User: The target is a plasmid stabilization system protein from Bacteria candidate phyla.

Target sequence: MKIVESHKFRKSFNSLDISVKRKTQKQFNLFLQNVFHPSLNTEKLEPKNKNIWSFRIDKNFRVIFTFTDKEKIYILDIGPHNIYKKIK

Starting nanobody, numbered sequentially rather than by an antibody scheme: QVQLVESGGGLVQAGGSLRLSCAASGLTFNVLAMGWFRQAPGKEREFVAAIGLFDLTNYADSVKGRFTISRDNSKNTQYLQMNSLKPEDTAVYYCAAKEYRPGVPPGVYNYWGQGTQVTVSS

Folding the sequences together gives this model.
Amino acid sequence: MKIVESHKFRKSFNSLDISVKRKTQKQFNLFLQNVFHPSLNTEKLEPKNKNIWSFRIDKNFRVIFTFTDKEKIYILDIGPHNIYKKIK
Amino acid sequence: QVQLVESGGGLVQAGGSLRLSCAASGLTFNVLAMGWFRQAPGKEREFVAAIGLFDLTNYADSVKGRFTISRDNSKNTQYLQMNSLKPEDTAVYYCAAKEYRPGVPPGVYNYWGQGTQVTVSS
């Protein structure tokens, strides 16, 4: 499985506190092992036909992503748990 | 097959600078981290610096503020800029890489270079 990061994700990640950056790295290690690892609380977001998913970094932050073709995952953004409302 | 090749070591006066390079070939998955370790004669190998996912860096306390790790993903090459060198920095420096593999614990470096000597004279 391969992840591809968006420009928006990198910009958001770079603005995080170092402690959140380290938690994000830890959670991505779990994510690469198993997208549905229990500690990630991975869920598909509404509306389901957009194929947008999230997983948890901690109680305050999540990553949003989508599955693409053939073992690729496109990382859309990282932010507070209301981040999905900001996607156009 | 994965190969890591270090370069840029040598002899330098205390207070001087060196830049180490590590070129990687054969990596096929997500690279979780690339880093540098060093081993002085009669001592155990110790962590120096790493650059991980999304270019997050980490340094040993003994080098923080003096050494800078960076990466050029287009060349699969990482660099260690070493400034304000001290005689205690004398060691063989090893490049290492941690590639994603199912079942491999997150703390394990899978691949190692042969090392490059850095000697800092007083």
């Amino acid at each position: 499985m391969k992840i591809v990061e968006s420009h928006k994700f990198r910009k958001s990640f770079n603005s995080l506190d170092i402690s959140v950056k380290r938690k994000t790295q830890k959670q991505f290690n779990l994510f690469l092992q198993n997208v549905f690892h229990p500690s990630l609380n991975t869920e598909k977001l509404e509306p389901k036909n957009k194929n947008i998913w999230s997983f948890r970094i901690d109680k305050n932050f999540r990553v949003i992503f989508t599955f693409t073709d053939k073992e690729k995952i496109y990382i859309l953004d990282i932010g507070p748990h209301n981040i999905y409302k900001k996607i156009k | 097959q994965v190969q890591l090749v270090e370069s840029g070591g040598g002899l330098v006066q205390a207070g001087g600078s060196l830049r180490l390079s590590c070129a990687a070939s054969g990596l096929t998955f997500n690279v979780l981290a690339m880093g540098w370790f060093r081993q002085a004669p009669g001592k155990e190998r110790e962590f120096v610096a790493a650059i991980g996912l999304f270019d997050l860096t980490n340094y040993a306390d003994s080098v923080k503020g003096r050494f800078t790790i960076s990466r050029d993903n287009s060349k699969n090459t990482q660099y260690l800029q070493m400034n304000s060198l001290k005689p205690e920095d004398t060691a063989v420096y090893y490049c290492a890489a941690k590639e994603y593999r199912p079942g491999v614990p997150p703390g394990v470096y899978n691949y190692w270079g042969q090392g490059t000597q850095v000697t800092v004279s007083s």

Every structure and binding outcome here is a computed prediction, with no measurement behind it.

What does R to K at position 101 of the binder do?

Expert: R101, in CDR3, has no stable contact with the target. Predicted affinity is essentially unchanged, so the starting design remains the baseline. The lysine keeps the positive charge and likewise finds no partner.

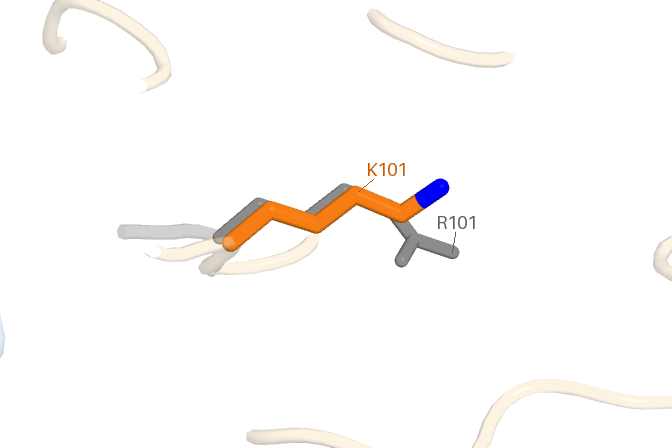
R to K at position 101, with the old side chain gray and the new one orange; target residues, blue in these close-ups, are too distant to appear. Each close-up shows one of several predicted models, with close polar atoms joined by dashes; the discussion ignores those that don't recur across predictions.

User: How about L to I at position 32, F to Y at 54 and L to M at 56?

Expert: The binder's L32, in CDR1, grazes target N29 and L32. In CDR2, F54 nestles against target I3, E5, F9, F13 and F28, while L56 lies along target K21, R22 and Q25. Predicted affinity falls sharply, and no reliable binding pose emerges. Tyrosine's hydroxyl may suit that largely hydrophobic patch poorly, but the three mutations cannot be separated.

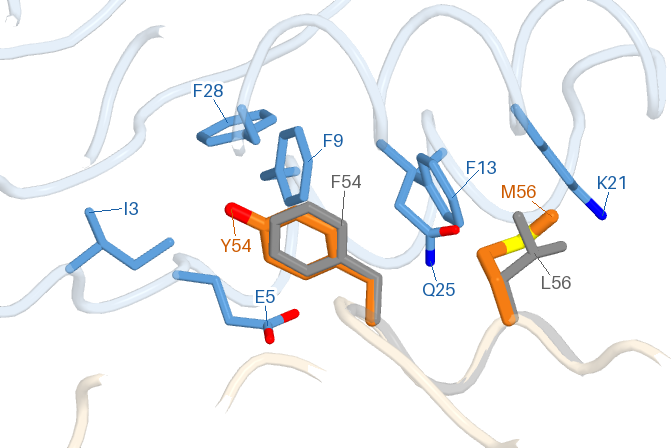
F to Y at 54 and L to M at 56, overlaid on the earlier pose near target F9, F13, K21 and F28.

User: And G to H at position 52, L to A at 53 and F to M at 54?

Expert: Within CDR2, G52 brushes target Q25, L53's backbone hydrogen-bonds to it, and F54 covers the hydrophobic patch. This candidate is a much poorer predicted binder. Its placement is uncertain; crowding at 52 and loss of the ring at 54 are both plausible causes.

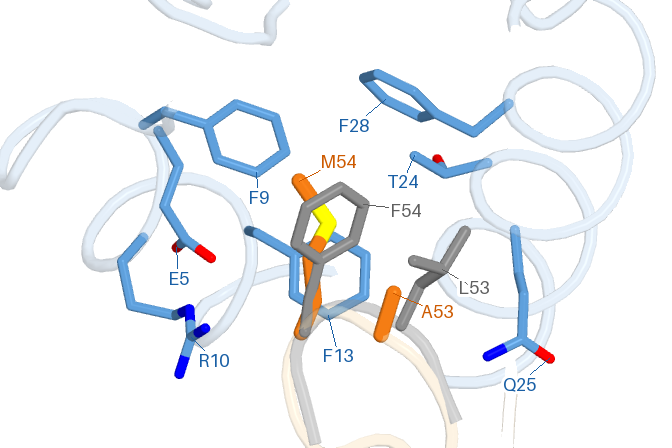
F to M at 54 and L to A at 53, overlaid on the earlier pose near target F9, F13, Q25 and F28.

User: What about L to F at position 53, F to I at 54 and D to S at 55?

Expert: Beside L53's bond to target Q25 and F54's patch, D55 forms a salt bridge with target R10. The result is a large predicted loss. F53 meets target I3, F28 and L32, while I54 meets F9, F13, T24, Q25 and F28 and bonds to R10 through its backbone. S55 only grazes R10 and Q25. The new packing apparently cannot make up for the lost ring, salt bridge and Q25 bond.

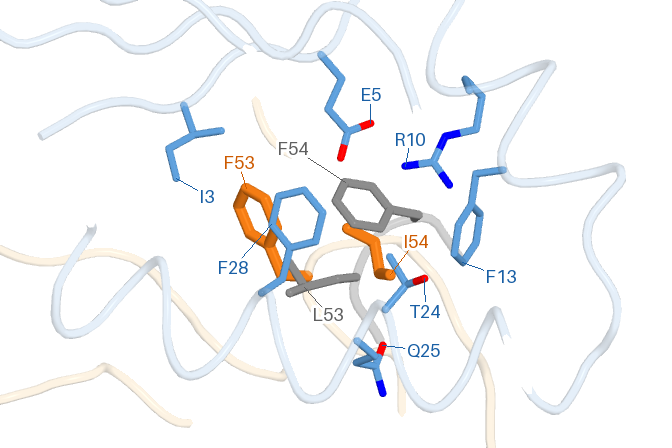
F to I at 54 and L to F at 53, with target I3, R10, F13, Q25 and F28.

User: Suppose the mutations are G to D at position 52, L to I at 56 and P to H at 106?

Expert: G52 skims target Q25, L56 lies along target K21, R22 and Q25, and P106 in CDR3 rests on target N29. The candidate comes out far behind in the prediction. With no dependable pose, contacts cannot explain why, though position 52 may have little room for a side chain.

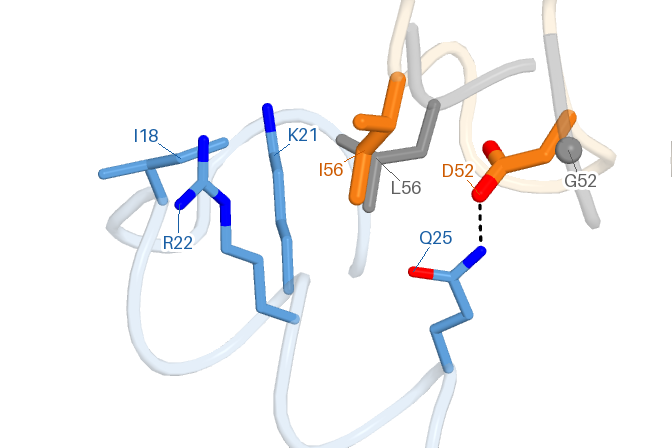
L to I at 56 and G to D at 52, with target I18, K21, R22 and Q25.

User: What follows from N to L at position 30, L to I at 32 and P to K at 106?

Expert: N30, in CDR1, hydrogen-bonds to the backbone of target M1 and I3 and touches target L32. The binder's L32 makes only glancing contact, and P106 rests on target N29. Predicted affinity drops steeply. L30 still touches target L32, but its side chain cannot hydrogen-bond, which probably contributes. I32 remains peripheral and K106 shifts to target Q33, while F54 loses target I3 and Y100 loses target Q33.

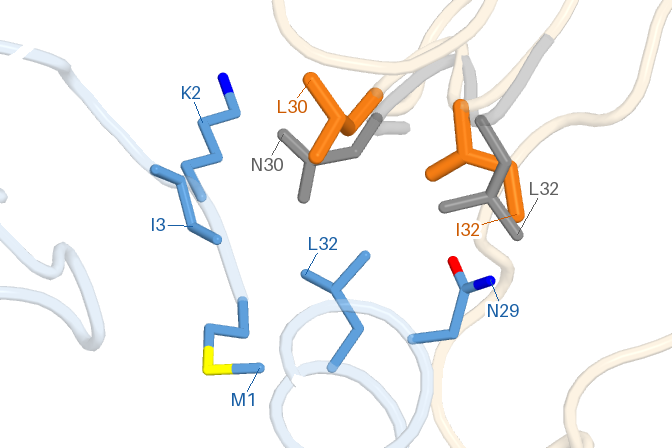
N to L at 30 and L to I at 32, with target M1, I3, N29 and L32.

User: How do L to Q at position 56, Y to M at 100 and P to N at 106 fare?

Expert: L56 lines the target helix and P106 meets its N29. Y100, in CDR3, lies against target L32 and Q33 and hydrogen-bonds to that leucine's backbone. The candidate is far inferior by the score. No convincing pose forms, so the cost of making 56 and 106 more polar is only a guess.

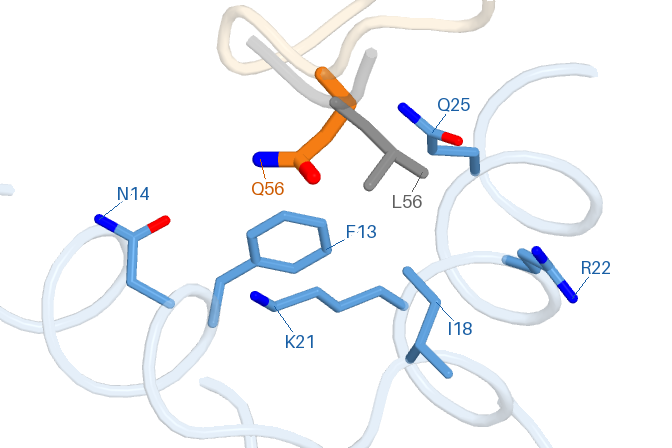
L to Q at 56, with target F13, K21, R22 and Q25.

User: And F to L at position 54, Y to V at 100 and P to F at 106?

Expert: The old residues contact the target's hydrophobic patch, its L32 and Q33, and its N29, respectively. This is a heavy predicted loss. L54 meets target F9, F13, T24 and F28 and bonds to R10 through its backbone, but misses I3 and E5. V100 keeps only target L32, F106 reaches target N29 and Q33, and L53 gains packing. Leucine may cover the patch less well than a flat ring, though that mutation is not isolated.

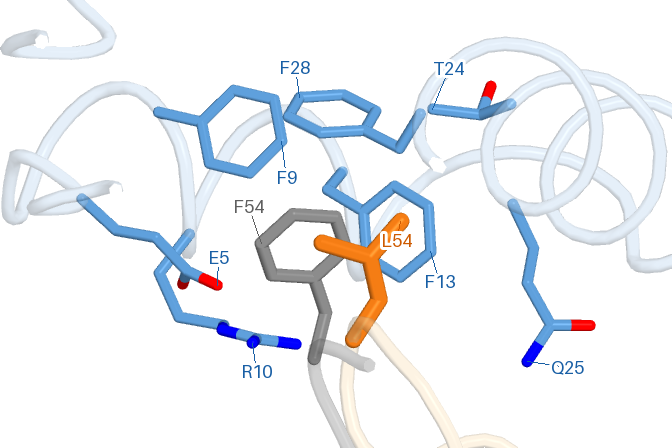
F to L at 54, with target F9, R10, F13, T24 and F28.

User: What does F to D at position 29 do alone?

Expert: F29, in CDR1, has no lasting target contact. Predicted affinity falls. D29 forms a salt bridge with target K2, but N30 loses target L32 and F54 loses target I3. An exposed charge pair may be worth less than the packing it disturbs here.

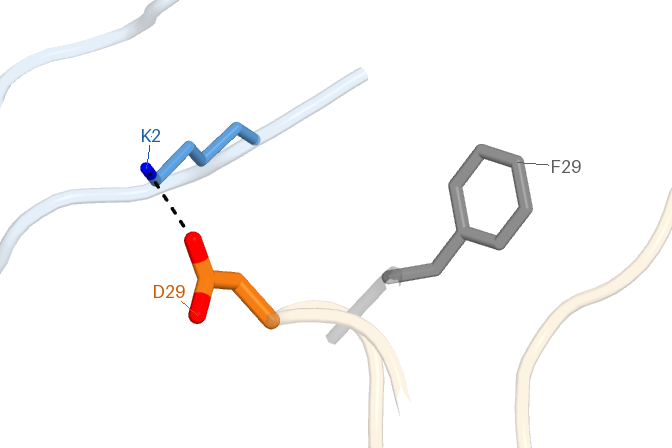
F to D at 29, with target K2.

User: What about L to I at position 53, D to L at 55 and P to T at 106?

Expert: L53's backbone bonds to target Q25, D55 pairs with target R10, and P106 touches target N29. The candidate comes out well behind in the prediction, without a trustworthy pose. Leucine cannot pair with arginine's charge, which is one possible cause.

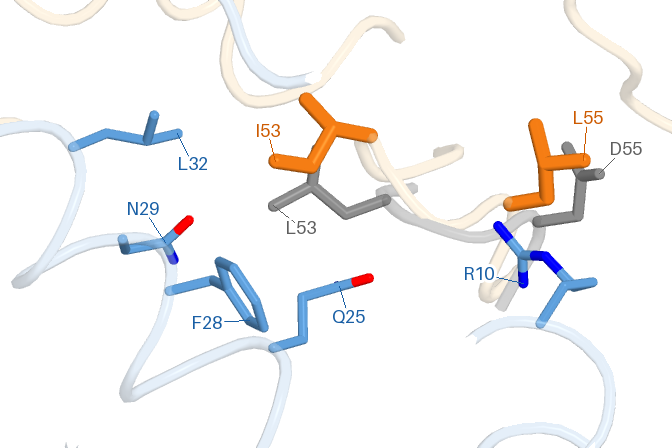
L to I at 53 and D to L at 55, with target R10, Q25 and F28.

User: And L to E at position 32, L to F at 56 and P to R at 106?

Expert: The binder's L32 and P106 both lie near target N29, and L56 sits against target K21, R22 and Q25. This makes a far poorer predicted binder. The pose is unresolved, so the two new charges and the bulkier residue at 56 all remain suspects.

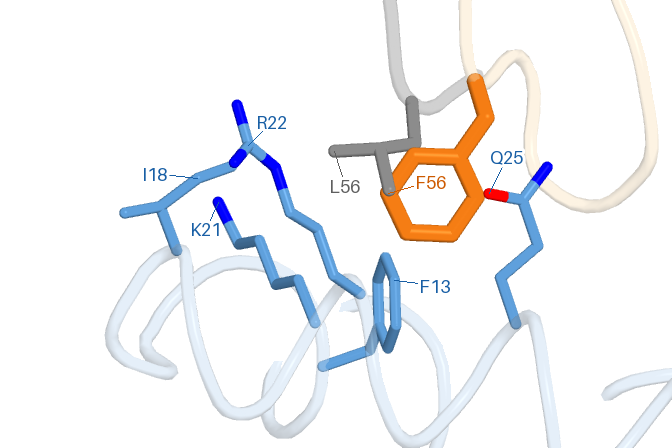
L to F at 56, with target F13, K21, R22 and Q25.

User: How about L to I at position 53, N to D at 58 and Y to I at 100?

Expert: L53 and Y100 hydrogen-bond to target Q25 and L32, respectively, while N58 in CDR2 grazes target R22. The outcome is a predicted loss. D58 forms a salt bridge with R22, I53 lies against target Q25 and F28, and I100 against target L32 and Q33. Both hydrogen bonds disappear, however, and the changes at 53 and 100 may together outweigh the bridge.

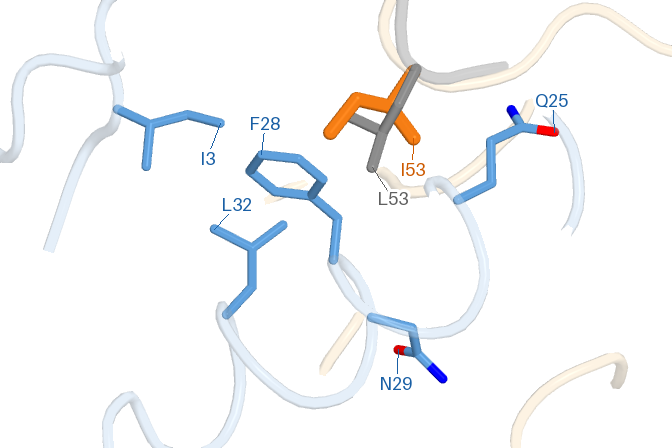
L to I at 53, with target Q25, F28 and L32.

User: What happens with L to P at position 56, N to R at 58 and V to I at 104?

Expert: L56 lines the target helix, N58 skims its R22, and V104 in CDR3 brushes its Q33. Predicted affinity falls a long way, and no pose is credible. Proline could distort CDR2, and arginine at 58 could repel target R22.

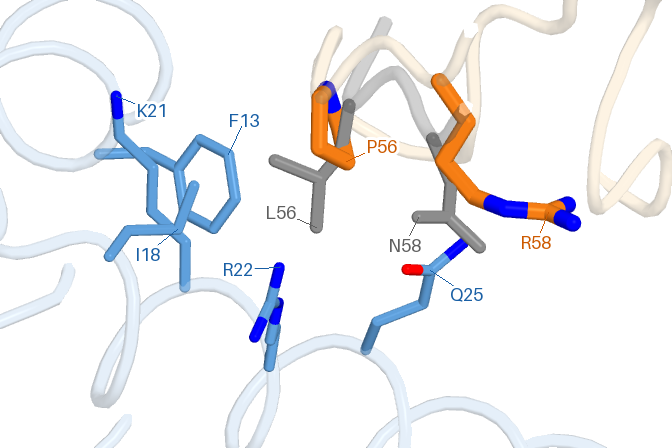
L to P at 56 and N to R at 58, with target K21, R22 and Q25.

User: And N to D at position 30, L to W at 32 and N to T at 58?

Expert: N30 bonds to the backbone of target M1 and I3, while the binder's L32 and N58 touch the target only lightly. The candidate is inferior by the score. None of the new residues holds a contact, and F54 loses target I3, although L53 gains target F28. Aspartate lacks asparagine's hydrogen-bond donor, which may loosen this edge.

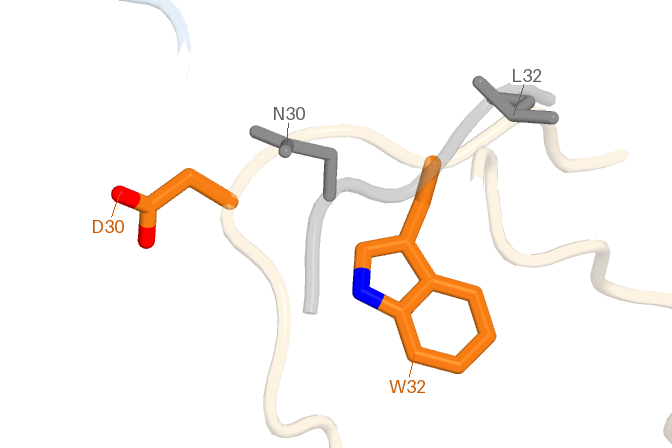
N to D at 30 and L to W at 32, with the old binder overlaid on the new pose and no target residue near enough to draw.

User: What about T to I at position 57, Y to A at 100 and P to F at 106?

Expert: T57, in CDR2, grazes target R22, Y100 engages target L32 and Q33, and P106 rests on target N29. Predicted affinity rises, and this becomes the baseline. F106 spreads over target Q25, K26 and N29, A100 touches N29, and I57 has no stable contact. F29, L53 and F54 gain target K2, F28 and R10, respectively, while N30 loses target M1 and L32. A small residue at 100 may let the ring settle onto the helix. F106 also appeared in a losing candidate, alongside L54 and V100, so the credit belongs to the combination.

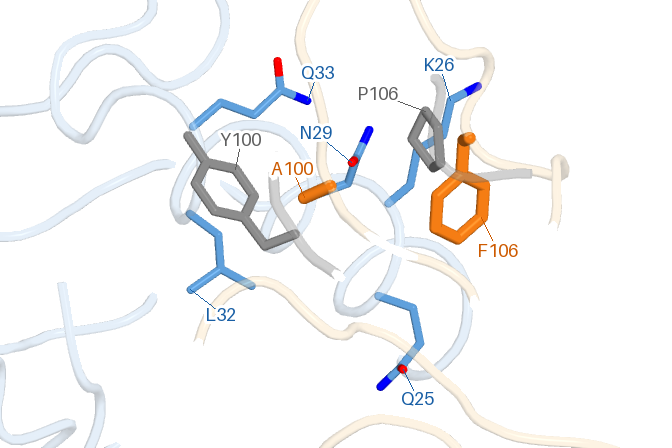
Y to A at 100 and P to F at 106, with the old binder overlaid on the new pose beside target Q25, K26, N29, L32 and Q33.

User: From there, what do N to D at position 58, R to K at 101 and N to Q at 110 do?

Expert: In this baseline, N58 and CDR3's N110 hold no target contact, and R101 skims target N29 and Q33. The candidate comes out ahead in the prediction, so all three carry forward. D58 forms a salt bridge with target R22, K101 only brushes Q33, and Q110 stays clear. N30 regains target M1 and L32, A100 moves from target N29 to L32, and F29 leaves target K2. The bridge is a plausible contributor, though it did not rescue the earlier candidate carrying I53 and I100.

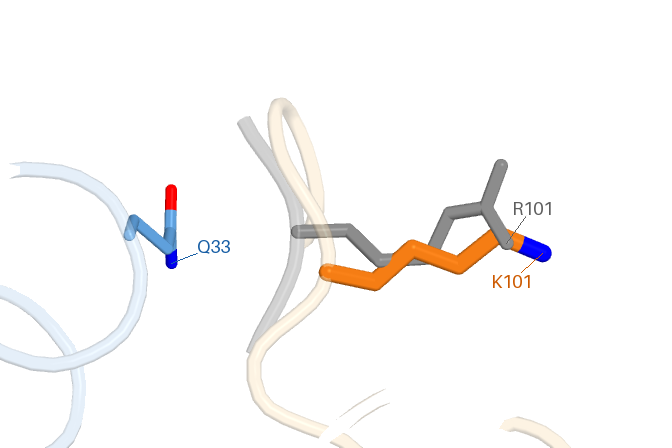
R to K at 101, with target Q33.

User: What about F to D at position 29 on this baseline?

Expert: F29 again has no stable target contact. This time the mutation gives a predicted gain and joins the baseline. D29 lies against target K2 without a salt bridge, A100 and P102 gain target N29 and Q33, and N30 loses target L32. Unlike before, F54 keeps target I3, which may explain why the same mutation has the opposite effect.

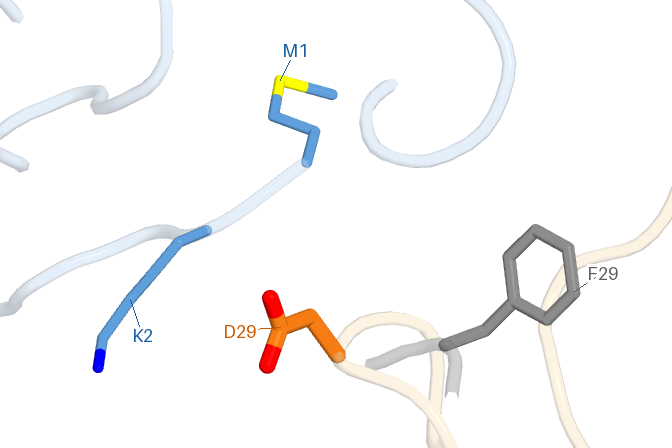
F to D at 29, with the old binder overlaid on the new pose beside target M1 and K2.

User: And F to W at position 54, L to Y at 56 and P to Y at 102?

Expert: F54 covers target I3, E5, F9, R10, F13 and F28, L56 meets target F13, K21, R22 and Q25, and P102 in CDR3 rests on target Q33. Predicted affinity falls sharply. W54 loses I3, Y56 trades F13 for I18 and hydrogen-bonds to R22, and Y102 only grazes Q33. The CDR3 backbone gains bonds to Q33, but D29 loses target K2 and A100 loses target N29. The larger rings probably shift the binder out of its close fit.

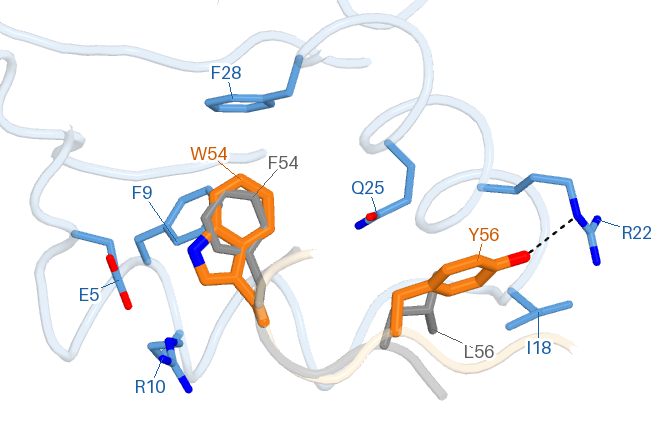
F to W at 54 and L to Y at 56, with target F9, R10, I18, R22 and F28.

User: What does F to Q at position 106 do?

Expert: F106 lies across target Q25, K26 and N29. The candidate is a poorer predicted binder, so phenylalanine stays. Q106 keeps K26 and N29 and hydrogen-bonds to N29, but loses Q25. This lone mutation suggests that broad packing matters more here than an exposed hydrogen bond.

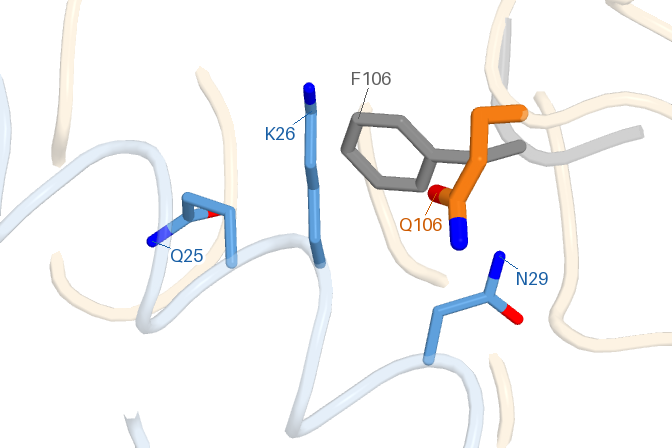
F to Q at 106, with target Q25, K26 and N29.

User: Which design is best overall, and what does this target want?

Expert: The best carries D29, I57, D58, A100, K101, F106 and Q110. It is a far better predicted binder than the start, with a confidently modelled interface.

Final sequence: QVQLVESGGGLVQAGGSLRLSCAASGLTDNVLAMGWFRQAPGKEREFVAAIGLFDLIDYADSVKGRFTISRDNSKNTQYLQMNSLKPEDTAVYYCAAKEAKPGVPFGVYQYWGQGTQVTVSS

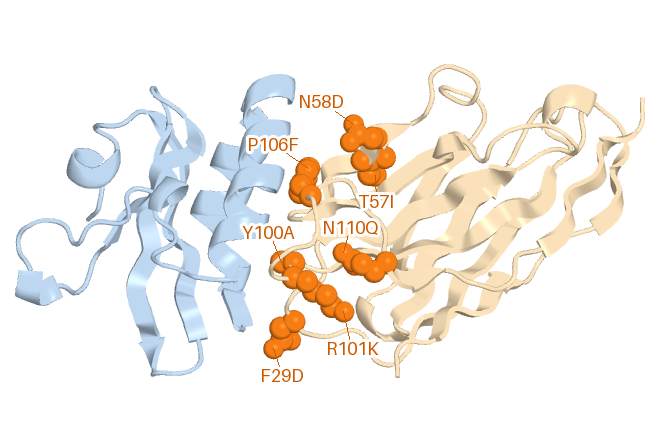
The final complex, with the target pale blue, the binder pale orange and side chains that differ from the start as orange spheres.

The predictions favor a hydrophobic CDR2 core: F54 on the target patch around I3, F9, F13 and F28, L56 along target K21, R22 and Q25, and L53 against target F28 with its backbone bonded to Q25. Every candidate altering 54 or 56 is a large predicted loss, although each includes other mutations. Around that core, they favor aspartates at 55 and 58 to pair with target R10 and R22. In CDR3, they favor an aromatic ring at 106 over target Q25, K26 and N29, a small residue at 100, and P102 against target Q33. D29 beside target K2 helps only in the later background.

They argue against resizing 54 or 56, adding a side chain at 52, replacing N30 or removing the charge at 55, all on evidence from combined mutations. They also caution against trading close packing for a new hydrogen bond or salt bridge.